# Antibody Fv variants against a bacterial M48 family peptidase

Target sequence: MARRKRQRRTVYIGEQRWKITRARLRGIYGDCNYATRTIRLHGGLRGVDLLDTLIHELIHARWPDLSEDAVVEFSETLSAVLDAEGFRHAEDQEE

Starting Fv, with VH and VL each numbered sequentially: VH: EVQLVESGGGVVQPGGSLRLSCAASGFTFYLAPMSWIRQAPGKGLEWVSGINGNGSTTYYRDSVKGRFTISRDNSRKTLYLQMNSLRAEDTAVYYCARANKFSGPIFVFAYWGQGTTVTVSS VL: DIVMTQTPLSLPVTPGEPASISCRSNQDLVLSNGNNALEWYLQKPGQSPRLLIYKASNRRSGVPDRFSGSGAGTDFTLRISRVEAEDVGVYYCMQSLETPPTFGQGTKVDIK

Folding the sequences together gives this model.
């Protein structure tokens, strides 16, 4: 059975409406476009790498002035804690 | 504090093998993409191989593909490079590097080890 | 592979004076988001490389503000506004757009 056909979600970040989508990306795991308020995640990401990348881009979207080192540190902490607590992406249950 | 410590370098003859290790600490190892980067004596930097956090995706420069194997043991927080069929042009200092995602490129090498020297000579 | 070309390869400098290093790629380094996948590293004598600038113009935390990166597309510049003795070493640009990531040949900056 195919997983969800939807490849995007809409969320609020700092009272602004943002889109999160899966895309074919070259040379990057994810990005954050402030002009279109779109987060893109590499379509091949799975598991904790998807989780870490998603959190990383969400932090950038909310606090664009945080340093990259701070975002990496916090994203890794959140990802590791959530992974250890057994949170899993729904897509990880399909091939 | 992030630390990367390479070991396993040495002198070998052409056609020989070596296994490099990189012991990592101070960060969540299994989340971090890692790479090996080398520098021949008196020459510039050259990326050799990379691996994603869980080890499922590996990358190689063409000149080492089929001869070198990158791997990681996340329980031991260690990165490896198995080097087979070594050639004189593989002589270099080999650096272990951690990539940070820095909102974009996956090859931003934010942390480097001290390097380990591999010499391939007759 | 993307070819990165640095000029000059050797750059003698006098402390207190500005310095500039050019890096050119044979392909456009612009990502889908408009950023440039171009980094600058410094390798001081006897040391491992260290990241100075990422995405062409962003200074890494702890890097002095006398270092700045600029450029877009295929042409990039690292500028040191006032060279200090501790800035001696070899500077490398690197493209991070695609595998294999590739470095320029290096620019050796020396006092003189």
């Amino acid at each position: 059975m195919a997983r969800r056909k939807r490849q995007r979600r809409t969320v609020y970040i700092g009272e602004q409406r943002w889109k999160i989508t899966r895309a074919r990306l070259r040379g990057i795991y994810g990005d954050c476009n402030y002009a279109t308020r779109t987060i893109r995640l590499h379509g091949g990401l799975r598991g904790v790498d998807l989780l870490d990348t998603l959190i990383h881009e969400l932090i950038h979207a909310r606090w664009p002035d945080l340093s990259e080192d701070a975002v990496v540190e916090f994203s890794e902490t959140l990802s590791a804690v959530l992974d250890a607590e057994g949170f899993r992406h729904a897509e990880d249950q399909e091939e | 504090e992030v630390q990367l410590v390479e070991s396993g370098g040495g002198v070998v003859q052409p056609g020989g093998s070596l296994r490099l290790s990189c012991a990592a600490s101070g960060f969540t190892f299994y989340l971090a993409p890692m790479s090996w980067i080398r520098q021949a004596p008196g020459k510039g930097l050259e990326w050799v191989s990379g691996i994603n956090g869980n080890g499922s995706t590996t990358y190689y420069r063409d000149s080492v593909k089929g001869r070198f194997t990158i791997s990681r043991d996340n329980s031991r927080k260690t990165l490896y490079l198995q080097m087979n069929s070594l050639r004189a042009e593989d002589t270099a200092v080999y650096y272990c590097a951690r990539a940070n995602k820095f909102s974009g490129p996956i090859f931003v090498f934010a942390y480097w080890g001290q390097g380990t020297t591999v010499t391939v000579s007759s | 592979d993307i070819v990165m070309t640095q000029t000059p390869l050797s750059l003698p400098v006098t402390p207190g004076e500005p310095a500039s290093i050019s890096c050119r790629s044979n392909q456009d380094l612009v990502l889908s988001n408009g950023n440039n996948a171009l980094e600058w590293y410094l390798q001081k004598p006897g040391q491992s490389p260290r990241l100075l600038i990422y995405k062409a113009s962003n200074r890494r935390s702890g890097v002095p503000d006398r270092f700045s990166g600029s450029g877009a597309g295929t042409d990039f510049t690292l500028r040191i506004s006032r060279v200090e003795a501790e800035d001696v070493g070899v500077y490398y640009c690197m493209q991070s757009l695609e595998t294999p990531p590739t470095f320029g040949q290096g620019t050796k900056v020396d006092i003189k």

All structures were modelled rather than measured, so every effect on binding is a prediction.

## The VH loops and nearby VL positions

The first variant changed Y to H at VH position 30 and was predicted to bind more weakly than its parent, the starting Fv. In CDR-H1, Y30 had rested against target V48 and hydrogen bonded to target D83. Histidine held no steady contact, probably because its smaller ring lacked the reach. The change was dropped.

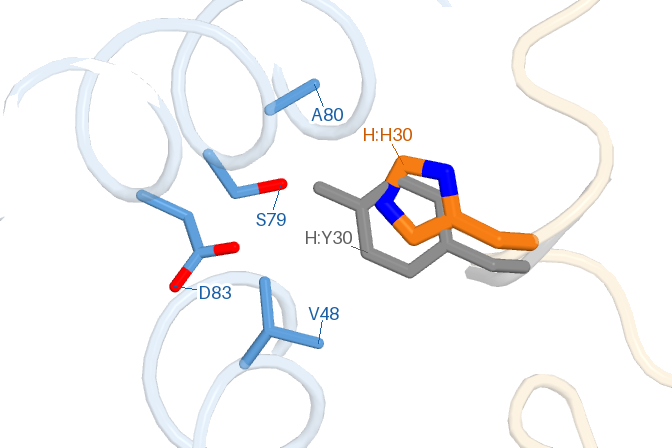
Y to H at VH position 30 near target V48 and D83, with the old side chain gray, the new one orange and target residues blue. Dashes in these pictures mark polar contacts in a single prediction; only those that persist from model to model count as bonds in the text.

Carrying R to M at VH position 98 and G to I at VH position 104, the modelled complex appeared less stable than the parent. Both sites lay in CDR-H3. Uncharged methionine could not replace the salt bridge from R98 to target E76, while isoleucine, like glycine, only grazed the target around G27 to G30. Neither change was kept.

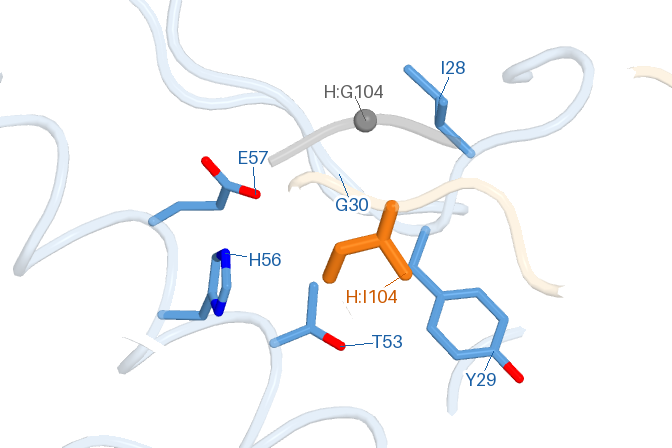
G to I at VH position 104, with target I28, Y29 and G30.

With K to W at VH position 101, S to N at VH position 103 and E to D at VL position 98, the Fv was expected to be an inferior binder. Tryptophan lay against target Y29, T53, H56 and E57 but gave up the salt bridge to target D52. Asparagine traded hydrogen bonds with target H56 and E57 for contact with target H60, and the shorter aspartate lost the bridge to target R26. Added packing apparently did not repay the polar losses, and the parent stayed.

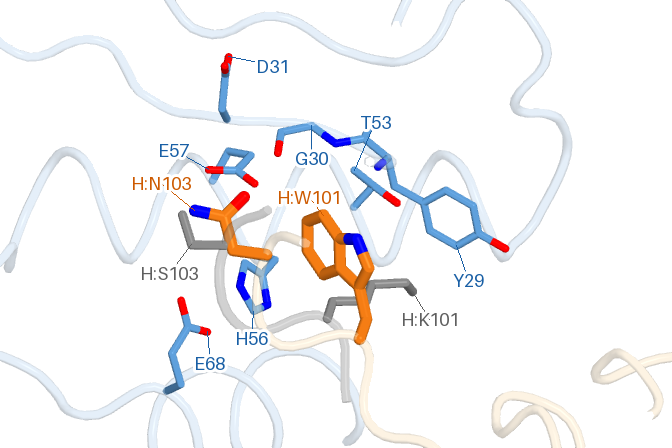
K to W at VH position 101 and S to N at VH position 103, with target Y29, H56 and E57.

Predicted binding deteriorated with L to F at VH position 31, G to N at VH position 104 and Y to N at VL position 54. Phenylalanine kept leucine's contacts with target V48 and E76 and added target D52, S79 and A80, while VH N104 hydrogen bonded to the backbone of target G30. However, the VL framework lost its tyrosine contact with target E68, and salt bridges from VL R60 and E98 disappeared. The set was discarded.

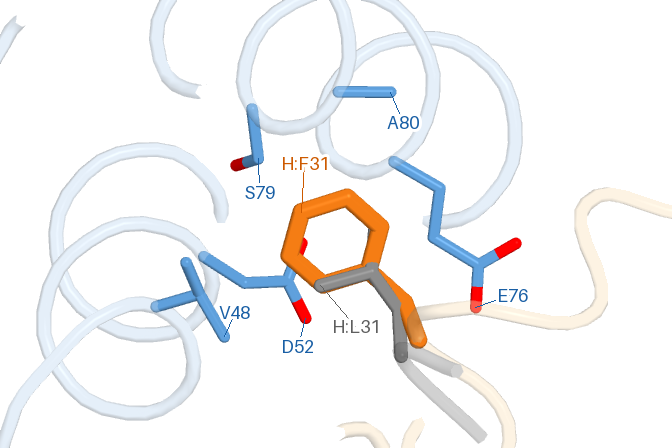
L to F at VH position 31, among target V48, D52, E76, S79 and A80.

The variant with Y to D at VH position 30 and G to F at VH position 104 was predicted to be a severely impaired binder and was set aside. It could not be placed reliably on the target, so its contacts offered no explanation. An acid near target D83 and a large ring in place of glycine were both plausible liabilities.

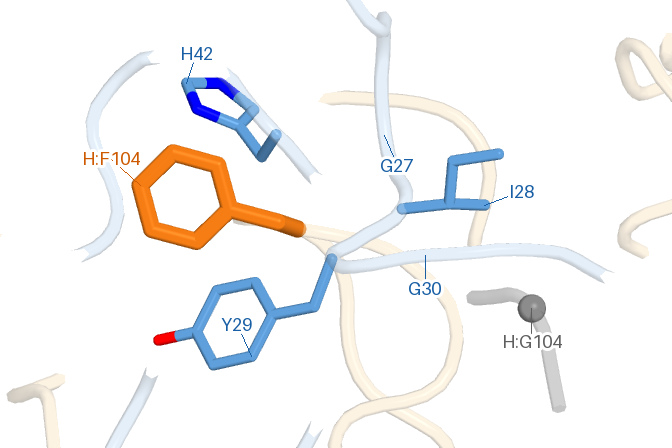
G to F at VH position 104, with the variant laid onto the parent's pose near target I28, Y29 and H42.

Changing P to E at VH position 33, P to G at VH position 105 and I to M at VH position 106 gave a stronger predicted binder. Where proline had only brushed target Y29, glutamate lay against it and formed a hydrogen bond. Flexible methionine extended isoleucine's contact with target Y29 to G27 and I28. Glycine touched little but may have let CDR-H3 resettle, since VH K101 gained hydrogen bonds to target T53 and H56, and VH S103 to target E68. The credit could not be divided, and all three changes entered the new parent.

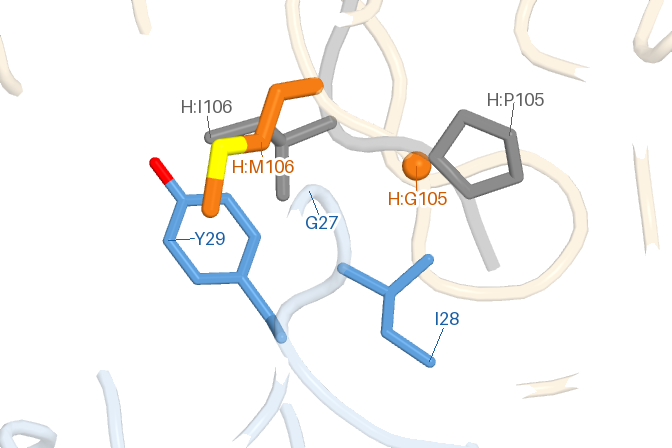
I to M at VH position 106 and P to G at VH position 105, beside target G27, I28 and Y29.

## CDR-H1 and the VL periphery

Carrying T to K at VH position 28 and L to F at VH position 31, the modelled complex appeared far less stable than the new parent. Lysine settled on target E76 and A80, which threonine had only skimmed, and phenylalanine again covered more helical surface than leucine. Yet VH Y30 lost its hydrogen bond to target D83, suggesting that the extra bulk disturbed CDR-H1. Both changes were dropped.

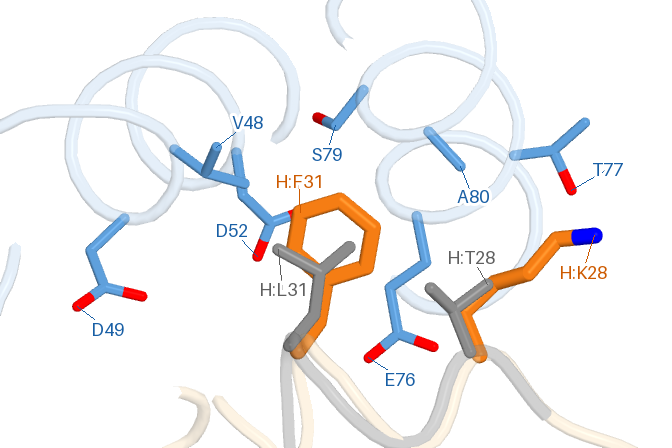
L to F at VH position 31 and T to K at VH position 28, with target V48, E76 and A80.

With L to R at VH position 31 and S to H at VL position 61, the Fv was expected to be a far inferior binder. Arginine formed salt bridges with target D49 and D52 but left target E76, and histidine made firmer contact with target S67. Meanwhile VH Y30 shifted from target V48 to A80, and VH S103 lost its side-chain bond to target E68. The new charge pairs may have come at the expense of neighbouring fit, and the parent stayed.

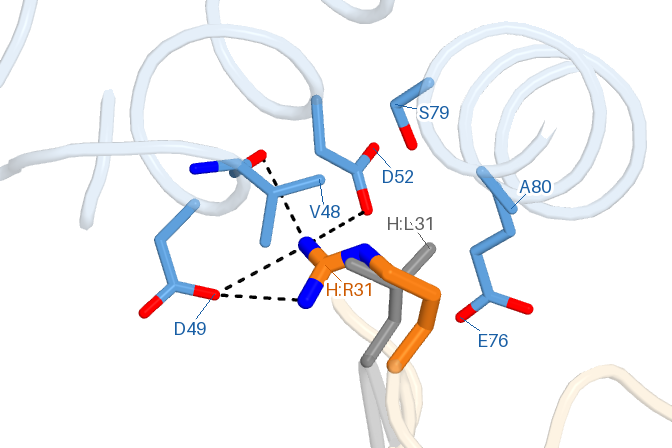
L to R at VH position 31, with target V48, D49, D52 and E76.

Predicted binding was essentially unchanged by A to G at VL position 37. Neither residue at this CDR-L1 site had a steady target contact, so the methyl group seemed dispensable, although VL S32 gained contact with target I28. The parent was retained.

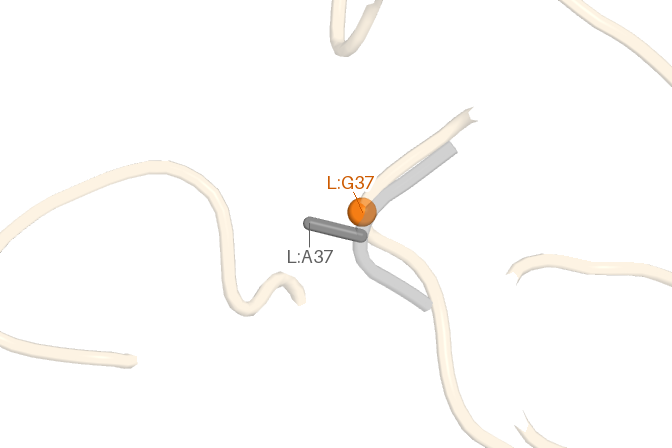
A to G at VL position 37, with no target residue close enough to draw.

The variant with Y to L at VH position 30 was predicted to be an impaired binder and was not kept. Leucine hardly reached target V48 and had no hydroxyl to offer target D83. Together with the histidine variant, this suggested that the site favored tyrosine's combination of a long aromatic body and a polar tip.

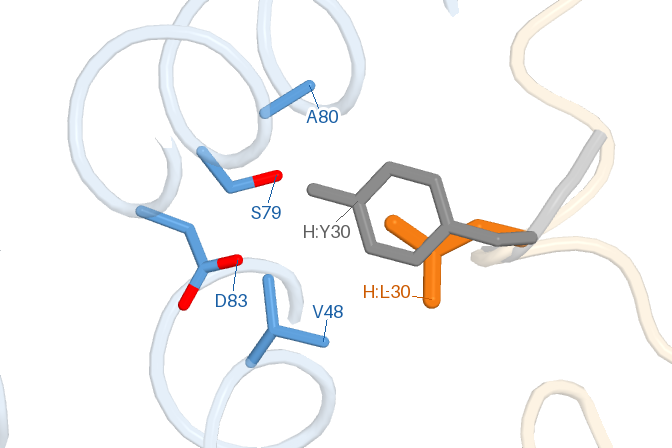
Y to L at VH position 30, near target V48 and D83.

## CDR-H3 and the VL loops

Changing F to K at VH position 102 and G to V at VH position 105 gave a weaker predicted binder. Phenylalanine had lain along the target helix at E68, D69 and V72, whereas lysine went to target H56, and valine added no firm contact. VH K101 also lost its hydrogen bonds to target T53 and H56. Despite its acids, this helical patch may suit a ring better than a positive charge. The pair was discarded.

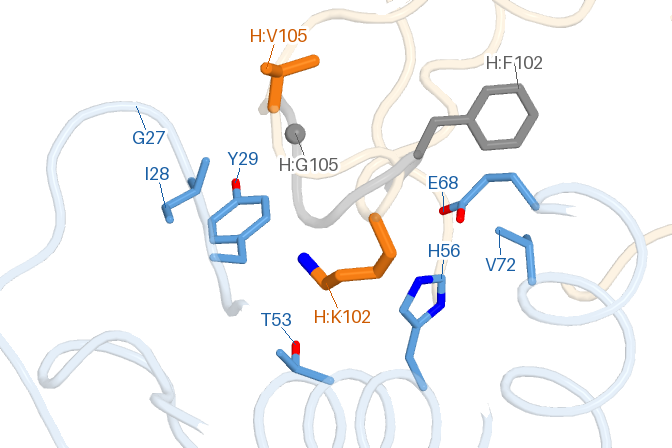
F to K at VH position 102 and G to V at VH position 105, with target I28, H56, E68 and V72.

Carrying S to E at VL position 32 and R to Q at VL position 60, the modelled complex appeared less stable than the parent. Glutamate gained a salt bridge to target R40 but lost serine's hydrogen bonds to the backbone of target R26. In CDR-L2, glutamine reduced the salt bridge with target D69 to a hydrogen bond. Either trade could have been responsible, and neither was kept.

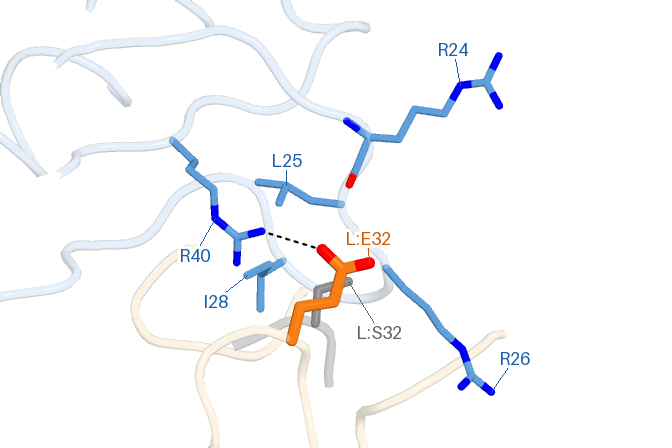
S to E at VL position 32, with target L25, R26 and R40.

With S to G at VH position 103 and A to G at VL position 37, the Fv was expected to be a superior binder. VH G103 kept the backbone hydrogen bond to target E68 while losing serine's side-chain bond, and VL G37 again had no steady contact, so the contacts did not explain the gain. Because the VL change alone had been neutral, the VH change was the likelier source, perhaps by easing the loop's turn. Both passed into the new parent.

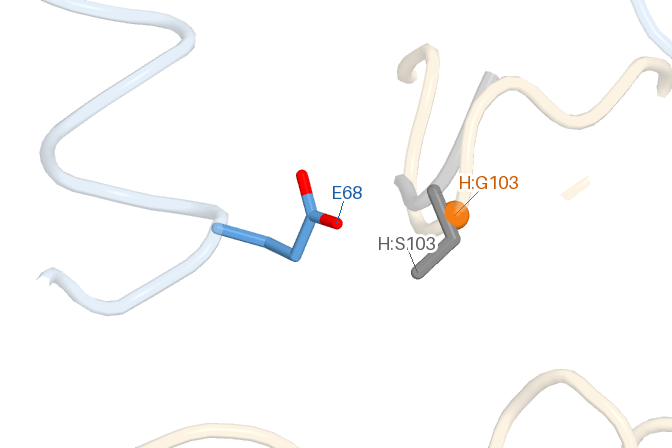
S to G at VH position 103, beside target E68.

Predicted binding deteriorated with R to W at VH position 98 and L to D at VL position 97. Tryptophan leaned on target V72 and E76 but could not pair with the charge of E76. In CDR-L3, aspartate replaced leucine's packing against target R26 with a salt bridge. The new bridge apparently did not offset the losses, and the parent stayed.

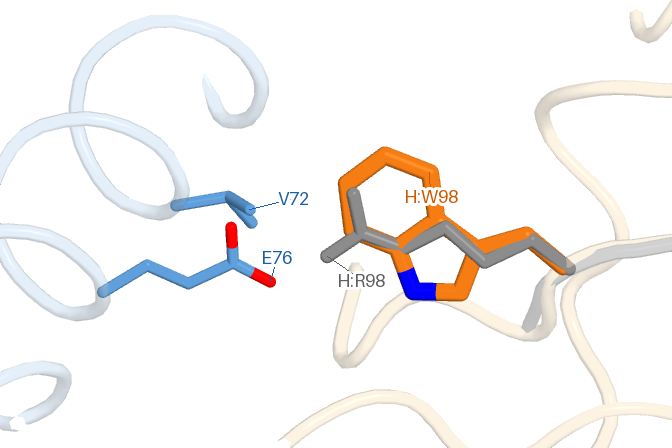
R to W at VH position 98, with target V72 and E76.

The variant with Y to N at VH position 30, R to G at VH position 98 and L to N at VL position 31 was predicted to be a severely impaired binder. VL N31 still lay against target G27 and I28, as leucine had. The VH changes removed the tyrosine's hold on target V48 and D83 and the bridge to target E76, making them the more probable cause. None was carried forward.

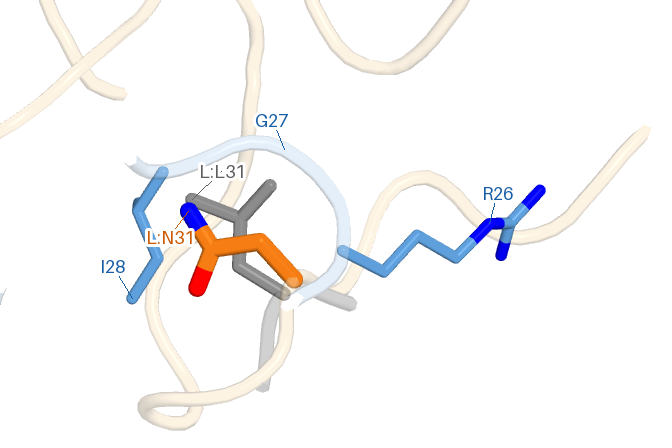
L to N at VL position 31, beside target R26, G27 and I28.

Changing K to T at VH position 101 and N to W at VL position 33 gave a much weaker predicted binder. Threonine kept the contacts with target Y29 and H56 but lost the salt bridge to target D52. Tryptophan left target I28 and spread from target D31 to C32, N33, T38 and R40. Its bulk may have displaced VL S32, which lost its hold on target L25 and R26. Both changes were dropped.

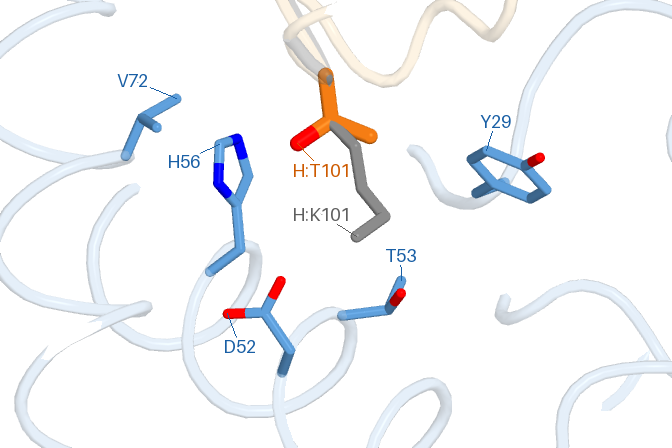
K to T at VH position 101, with target Y29, D52 and H56.

Carrying S to T at VL position 32, the modelled complex appeared about as stable as the parent. Threonine, also small and bearing a hydroxyl, preserved the contact with target L25 and the hydrogen bonds to the backbone of target R26. A backbone bond to target R40 was lost at no evident cost. The parent kept serine.

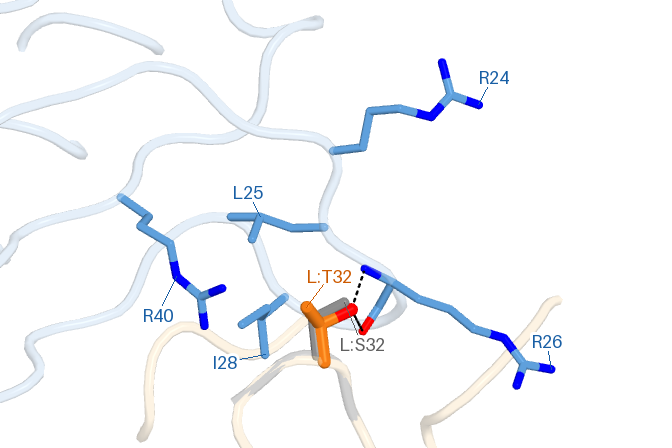
S to T at VL position 32, with target L25, R26 and R40.

With N to A at VH position 100, the Fv was expected to be a superior binder, and the change was kept. Both residues sat against target V72, so no new contact accounted for the gain. A methyl group may simply have suited valine better than an amide that had to shed water to lie there.

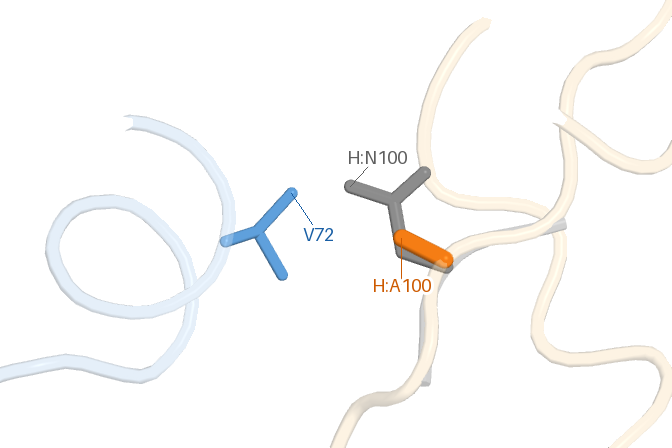
N to A at VH position 100, beside target V72.

## The whole interface

That variant was the best overall and was predicted to bind far better than the starting Fv. Its accumulated changes gave it VH E33, A100, G103, G105 and M106, and VL G37.

Final Fv: VH: EVQLVESGGGVVQPGGSLRLSCAASGFTFYLAEMSWIRQAPGKGLEWVSGINGNGSTTYYRDSVKGRFTISRDNSRKTLYLQMNSLRAEDTAVYYCARAAKFGGGMFVFAYWGQGTTVTVSS VL: DIVMTQTPLSLPVTPGEPASISCRSNQDLVLSNGNNGLEWYLQKPGQSPRLLIYKASNRRSGVPDRFSGSGAGTDFTLRISRVEAEDVGVYYCMQSLETPPTFGQGTKVDIK

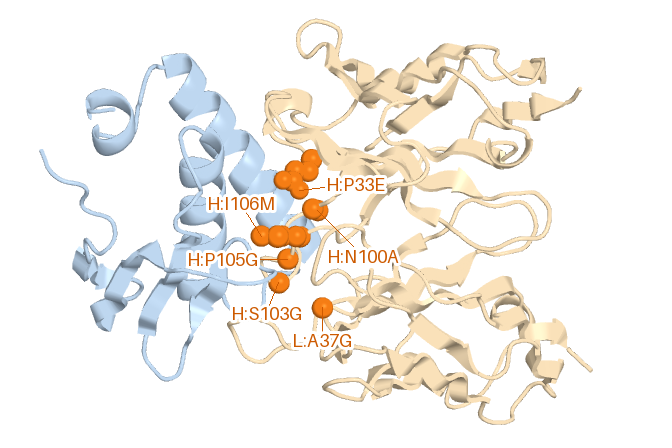
The final complex, with the target pale blue, the Fv pale orange and side chains that differ from the start as orange spheres.

Against the target's acidic helices, the predictions favored keeping long, positively charged side chains: VH R98 for target E76, VH K101 for target D52 and VL R60 for target D69. Beside these, they favored tyrosine at VH position 30 to span target V48 and D83, a moderately sized leucine at VH position 31, and a small nonpolar VH A100 and aromatic VH F102 over target V72.

Along the target loop from L25 to Y29, they favored a hydrogen bond acceptor at VH position 33, flexible nonpolar packing at VH position 106 and a small hydroxyl side chain at VL position 32, with glycines at VH positions 103 to 105. Of these preferences, only those at VH positions 30 and 100 and VL position 32 rested on single changes, so the rest were less certain.

The predictions argued against removing the salt bridges to the helices, replacing VH Y30, or enlarging VH L31, VH G104 or VL N33. Larger side chains often touched more of the target, but those variants fared worse when established hydrogen bonds or charge pairs were lost along the way.